The starting design is a 64-residue minibinder that lays its first strand along a strand of a glyoxalase from Marinibactrum halimedae, while its second and third helices cover nearby aromatic side chains. All structures and binding effects here are computed predictions, not measurements.

Target sequence: MFNQEETIEMRLKAVPILRVMDVPTTKEFYGDFLGCQVDWEHYYEEGAPVYMQMSRNEFVVQLSENNRYREGSIIFVGVEGIEELHGELSQKHNLRQPPTISLTPWNTKQMEIFDPFGNLLRFNESVS

Starting binder: KRILFKFNLNGGKEVELSLTREEMKKLLREEGFSEEEIARYFAGEPTPEIIEKIREKLIELAKQ

This is the structural model for those sequences.
């Protein structure tokens, strides 16, 4: 007899924390350009560094102005519909022009975008 | 000095709350955080766990 209540699998969820330098630029890139919503913002006082979360669908990032965080993080973002995403971003060319989608040696489509703070978002979709 | 917390409710409405340090301590105690955890909150960056607990509590209060 199988007892499923005795077999509980561990679940892990990772949310990256990216270093950013100012709130308006962060909201312009992740919000206006990438289409994320602001989930929450926290300040220990007016004018203090922000700690915030932004998300779009399953894409969730936390963003901090605290200088303790390492700059230049690289985030791999698996995409279903990378051409639709590219088309959406291209319509916002007055904000930023996305790069063309390239084909990798591993039969994936890829579009790499740096945020204004040196973080790299590597959008990738399997061709299969 | 007042701690500022902004978050969005379903439907896109932004809520902004401003709490004194004593008000925040009271809230964290009510949510079951130890005095050591509360002291770390004020000595460093908030953890995502604390932020989410605060958000959940404030959303719950807004529905009463």
């Amino acid at each position: 007899m199988f007892n499923q209540e005795e077999t509980i699998e561990m679940r892990l969820k990772a949310v990256p924390i990216l270093r950013v330098m100012d709130v308006p630029t962060t909201k312009e890139f992740y919000g206006d350009f990438l289409g994320c919503q602001v989930d929450w913002e926290h300040y220990y006082e007016e004018g203090a560094p922000v700690y915030m979360q932004m998300s779009r669908n399953e894409f969730v990032v936390q963003l901090s102005e605290n200088n303790r965080y390492r700059e230049g993080s690289i985030i791999f973002v698996g995409v279903e519909g990378i051409e639709e995403l590219h088309g959406e971003l291209s319509q916002k060319h007055n904000l930023r022009q996305p790069p063309t989608i390239s084909l990798t040696p591993w039969n994936t489509k890829q579009m790499e975008i740096f945020d204004p703070f040196g973080n790299l978002l590597r959008f990738n979709e399997s061709v299969s | 000095k007042r701690i500022l917390f902004k978050f969005n409710l379903n439907g896109g409405k932004e809520v902004e709350l401003s709490l004194t340090r004593e008000e925040m301590k009271k809230l964290l105690r009510e949510e079951g955080f130890s005095e050591e955890e509360i002291a770390r909150y004020f000595a460093g960056e908030p953890t995502p766990e604390i932020i989410e607990k605060i958000r959940e509590k404030l959303i719950e209060l807004a529905k009463q």

Binder Leu4, Lys6 and Asn8 make backbone hydrogen bonds with target Tyr43, Glu41 and Asp39. Binder Ile3, Phe5, Phe7, Tyr41, Pro46 and Ile51 share a patch formed by target Trp40, His42, Tyr44 and Tyr51. Each variant is compared with the template, meaning the best design so far, and replacements are always in the binder.

The first variant has serine in place of Arg2, which grazes target Tyr44 to Glu46, and glutamate in place of Leu4, which lies against target Tyr43. Predicted affinity is far lower, and no reliable pose emerges. Trading a nonpolar contact for a charge near an acidic loop may be responsible.

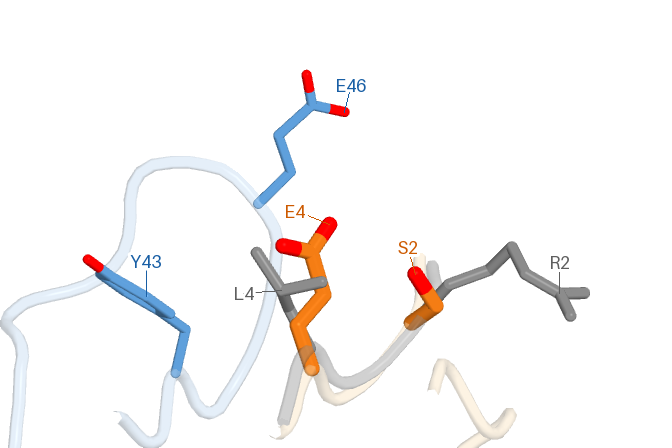
Glutamate at 4 and serine at 2 near target Tyr43 and Glu46, with old side chains gray, new ones orange and target residues blue. Throughout, dashed lines are the polar contacts of just the one model drawn; a bond that most other predictions lack is treated as absent in the text.

Next come histidine in place of Pro46, which rests on target His42, Tyr44 and Tyr51, and asparagine in place of Glu52, which brushes target Trp40. Predicted affinity is higher, so this becomes the template. The histidine finds no lasting contact, but binder Thr47 now meets target His42 and hydrogen-bonds to Tyr44, while the asparagine bonds to target Trp40 and Gln53. Removing proline may let the loop settle differently.

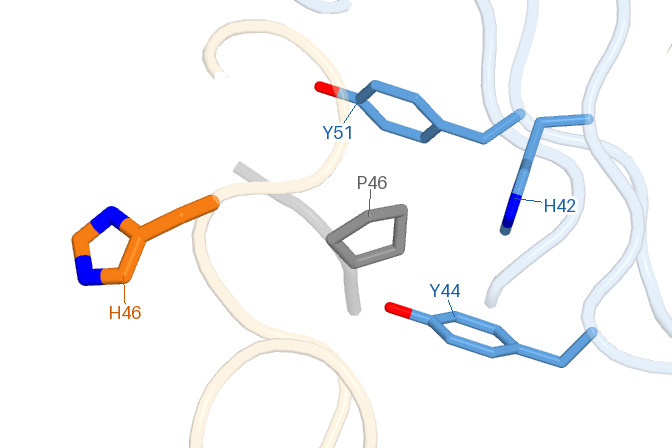
Histidine in place of Pro46, with target His42, Tyr44 and Tyr51.

Another variant puts tyrosine in place of Phe5, which touches target His42, and lysine in place of Tyr41, which packs and hydrogen-bonds with target His42 and Tyr44. Predicted affinity ends up much lower. The model cannot place the binder confidently, plausibly because lysine cannot reproduce the ring's packing.

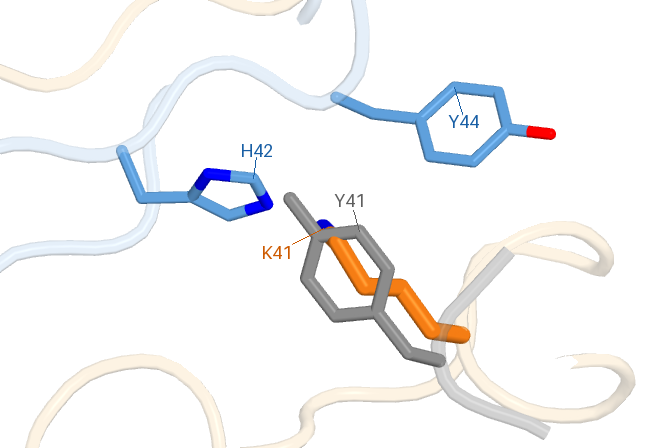
Lysine in place of Tyr41, with target His42 and Tyr44.

Methionine in place of the lightly engaged Arg2 comes with glutamine in place of Asn8, now resting on target Val38. The pair gives lower predicted affinity. Glutamine makes a backbone bond with target Asp39, but binder Thr47 loses target His42 and Tyr44, which may be the greater cost.

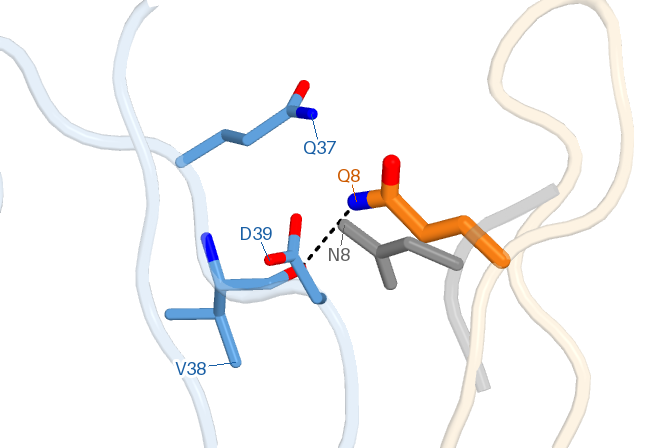
Glutamine in place of Asn8 near target Gln37, Val38 and Asp39, with the old binder laid onto the new pose.

Isoleucine in place of Arg2, at the edge of the site, is paired with threonine in place of Ile3, which contacts target His42 and Tyr44. Predicted affinity is much lower. New hydrogen bonds reach the backbone of target Glu46 and Tyr44, yet position 3 leaves target His42 and Thr47 disengages. The added bonds apparently cannot repay those losses.

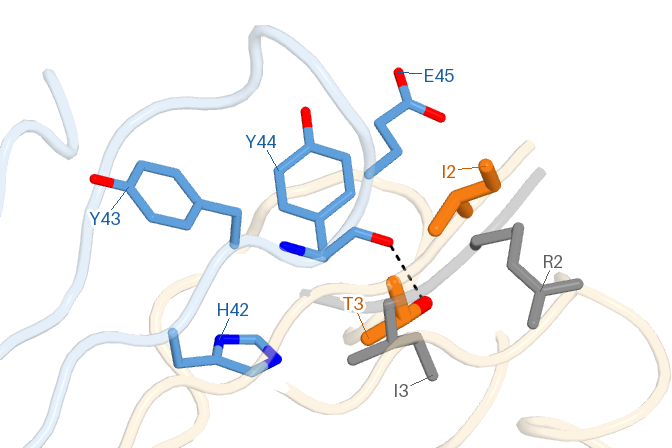
Threonine at 3 and isoleucine at 2, with target His42 through Glu45.

Now threonine goes in place of Glu14, close to the like-charged target Glu41, and aspartate in place of Glu45, which skims target Tyr44. The result is far lower predicted affinity, without a dependable pose. The old contacts do not explain this.

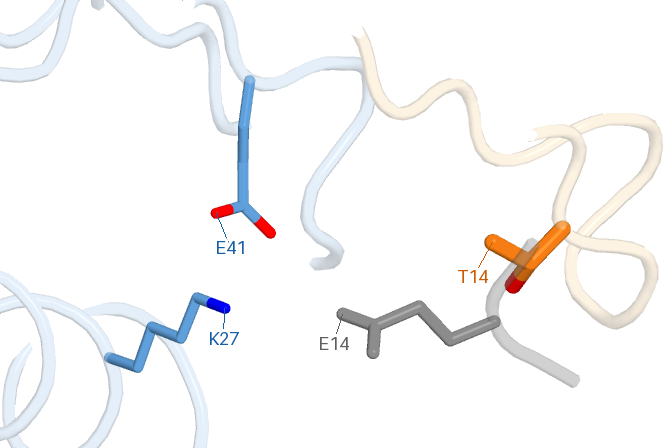
Threonine in place of Glu14, with target Lys27 and Glu41.

The next variant has phenylalanine in place of both Glu45, barely against target Tyr44, and Asn52, hydrogen-bonded to target Trp40 and Gln53. Predicted affinity comes out far lower. The ring at 52 lies on target Trp40, while that at 45 hardly engages. The hydrogen bonds from 52 and Thr47 vanish, perhaps because the bulk shifts the helix.

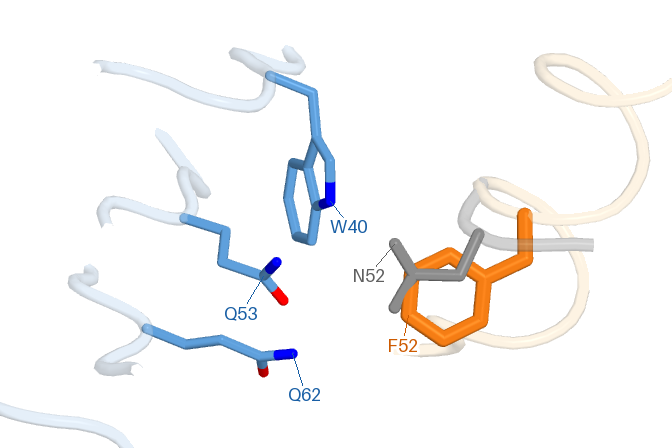
Phenylalanine in place of Asn52, with target Trp40, Gln53 and Gln62.

With glutamate in place of both Lys13, which has no stable target contact, and Asn52, bonded to target Trp40 and Gln53, predicted affinity is about unchanged. The restored Glu52 still hydrogen-bonds to target Trp40. This suggests the earlier gain owes more to position 46, and the template stays.

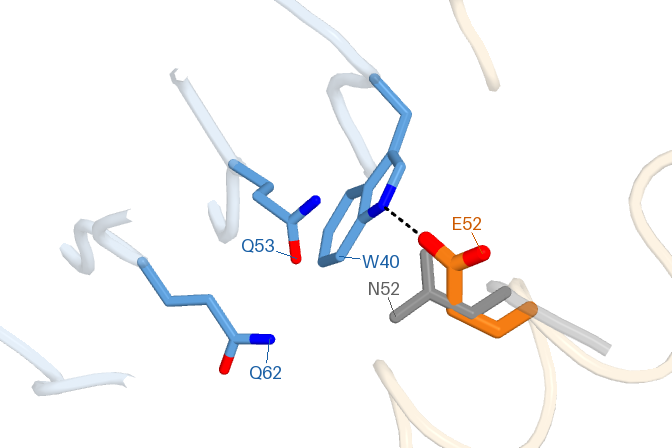
Glutamate in place of Asn52, with target Trp40, Gln53 and Gln62.

Lysine in place of Arg29, which does not engage the target, accompanies tyrosine in place of Ile51, which sits on target Trp40 and His42. Here predicted affinity is lower. The tyrosine bonds to target His42 and reaches Tyr51 but leaves Trp40. Binder Thr47 also loses its contacts, so the larger ring may crowd the patch.

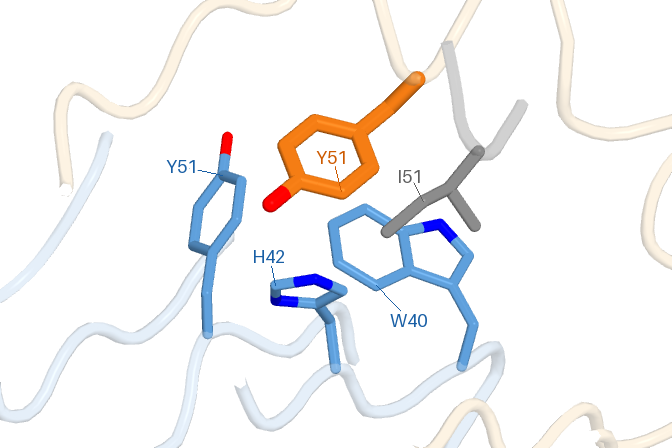
Tyrosine in place of Ile51, with target Trp40, His42 and Tyr51.

Then comes arginine in place of Lys1, salt-bridged to target Glu45, with phenylalanine in place of Tyr41, the partner of target His42 and Tyr44. Predicted affinity is far lower and the pose uncertain. Since arginine keeps the charge, the missing tyrosine hydroxyl is the likelier cause.

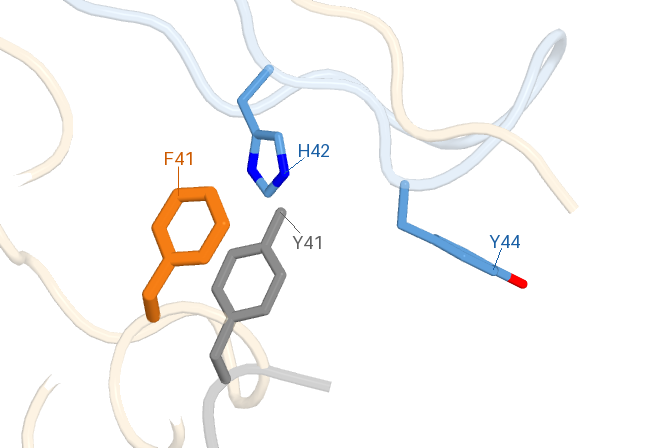
Phenylalanine in place of Tyr41, with target His42 and Tyr44.

Another variant uses asparagine in place of both Leu4 and Lys6, which pair with and lean on target Tyr43 and Glu41. Much lower predicted affinity follows. Those contacts all persist, and Asn6 adds a hydrogen bond to target Glu41, so contacts alone give no answer. Asparagine's poor strand propensity could matter.

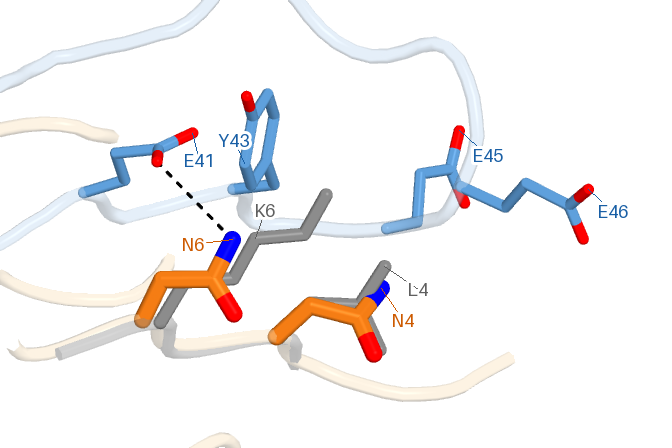
Asparagines at 4 and 6, with target Glu41, Tyr43, Glu45 and Glu46.

Serine in place of Glu14, near target Glu41, is combined with glutamate in place of Lys25, which lacks a lasting contact. Predicted affinity is lower. Neither new residue engages the target, and the expected relief of repulsion brings no net benefit, leaving the cause unclear.

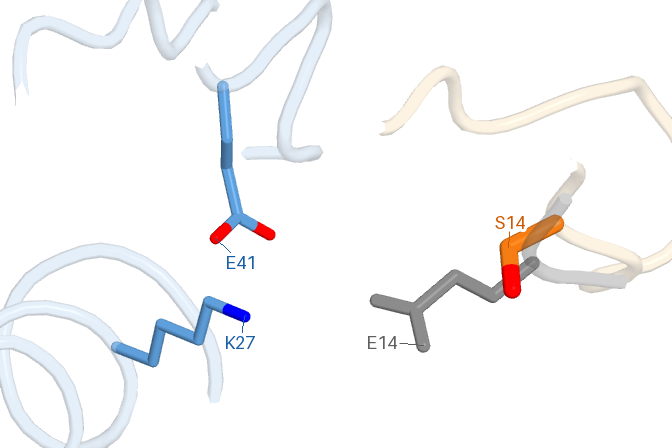
Serine in place of Glu14, with target Lys27 and Glu41.

Next is leucine in place of both Asn8, against target Val38, and Pro48, against target Trp40, Tyr51 and Gln62. This pair has higher predicted affinity and becomes the template. Leu8 packs against target Gln37 and Asp39 and pairs with the latter's backbone. Leu48 covers target Trp40 and Tyr51, and binder Ile51 regains target Tyr51. Better nonpolar packing probably helps, though the two contributions cannot be separated.

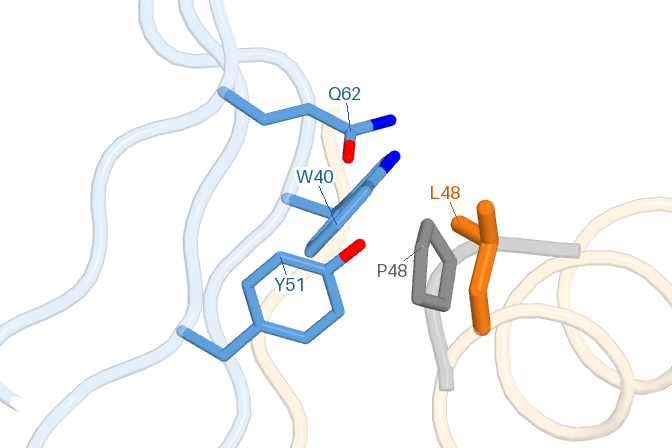
Leucine in place of Pro48, with target Trp40, Tyr51 and Gln62.

Leucine in place of both Lys1, on target Glu45, and Phe5, on target His42, leaves predicted affinity essentially level. Both leucines keep those partners, suggesting that neither the charge nor the ring is essential. The template is retained.

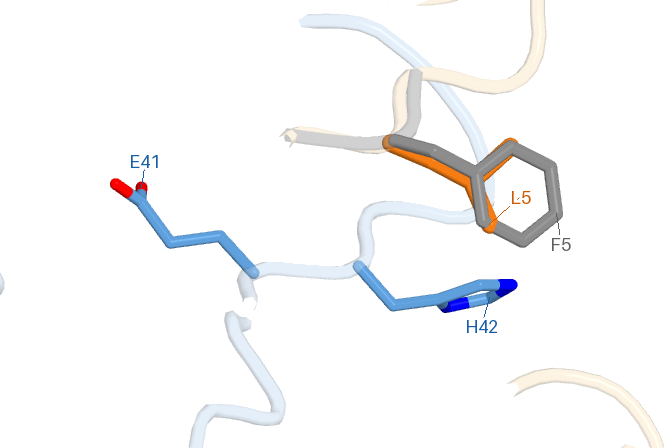
Leucine in place of Phe5, with target Glu41 and His42.

Asparagine in place of Leu8, on target Gln37 and Asp39, comes with aspartate in place of Thr47, which contacts target His42, Tyr44 and Tyr51. Predicted affinity is lower. Asparagine keeps the strand pairing, but aspartate finds no steady partner, and binder Phe7, Leu48 and Ile51 come off target Trp40. A charge may fit poorly among these rings.

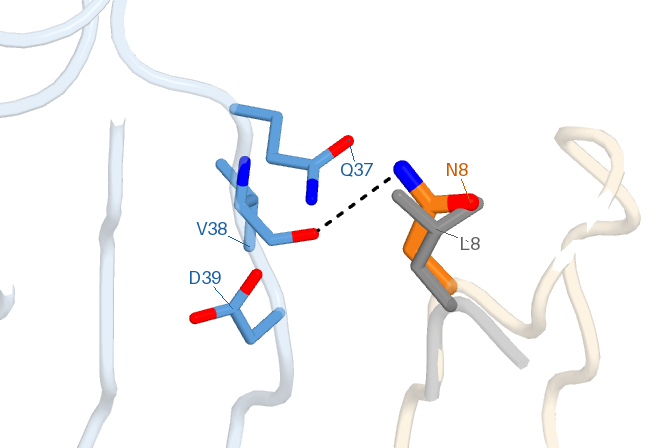
Asparagine in place of Leu8, with target Gln37, Val38 and Asp39.

A further variant has lysine in place of Asn10 and serine in place of Lys63, neither in steady contact with the target. Its predicted affinity is far lower, with no trustworthy pose. Interface contacts offer no explanation, though the binder's own fold might be affected.

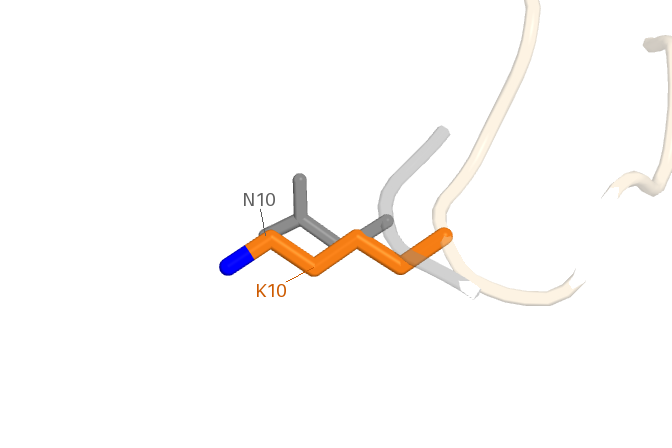
Lysine in place of Asn10, with no target residue close enough to draw.

Proline in place of Leu48, which covers target Trp40 and Tyr51, joins lysine in place of Arg55, which grazes target Asp39 and Trp40. The outcome is lower predicted affinity. Proline touches target Ile17 and Tyr51 but misses Trp40, and binder Thr47 loses target Tyr51. That is consistent with leucine filling this spot better.

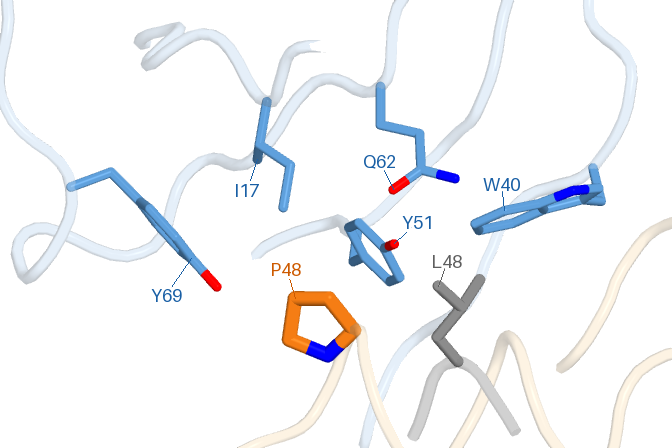
Proline in place of Leu48, with target Ile17, Trp40, Tyr51, Gln62 and Tyr69.

Tryptophan in place of Tyr41, held by target His42 and Tyr44, is tested with arginine in place of Glu45, just touching target Tyr44. Predicted affinity is much lower, and no convincing pose forms. Like lysine and phenylalanine, tryptophan lacks tyrosine's combination of ring and hydroxyl, although the arginine may contribute too.

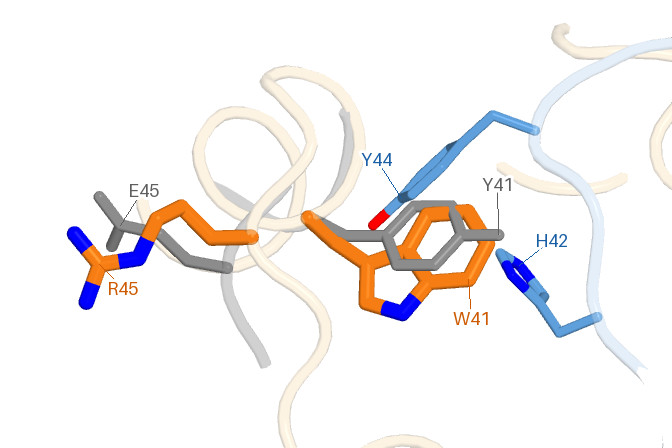
Tryptophan at 41 and arginine at 45 near target His42 and Tyr44, with the variant laid onto the earlier design's pose.

The best design overall carries Leu8, His46, Leu48 and Asn52. It has a confidently modelled interface and far higher predicted affinity than the start.

Final binder: KRILFKFLLNGGKEVELSLTREEMKKLLREEGFSEEEIARYFAGEHTLEIINKIREKLIELAKQ

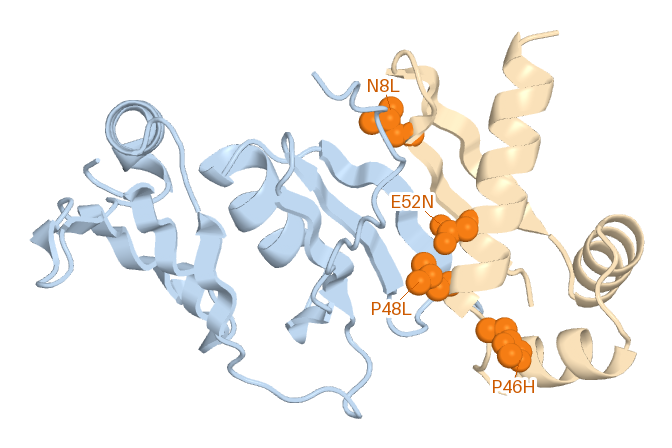
The final complex, with the target pale blue, the binder pale orange and side chains changed from the start as orange spheres.

The predictions favor a binder strand paired through positions 4, 6 and 8 with target Tyr43, Glu41 and Asp39, preferably using leucine, lysine and leucine. Nonpolar side chains at binder positions 3, 5 and 7 cover target Tyr44, His42 and Trp40, with leucine tolerated at 5. On the helical side, the predictions favor Tyr41 and Thr47 for combined packing and hydrogen bonding, Leu48 and Ile51 over target Trp40 and Tyr51, histidine over proline at 46, and asparagine or glutamate at 52.

Because replacements come in pairs, the cautions are tentative. The predictions argue against replacing binder Tyr41, making positions 3 or 4 polar, charging 47, or putting large rings at 51 or 52. Even lightly engaged binder residues such as Arg2, Glu14 and Glu45 are best kept, since every variant altering them has lower predicted affinity.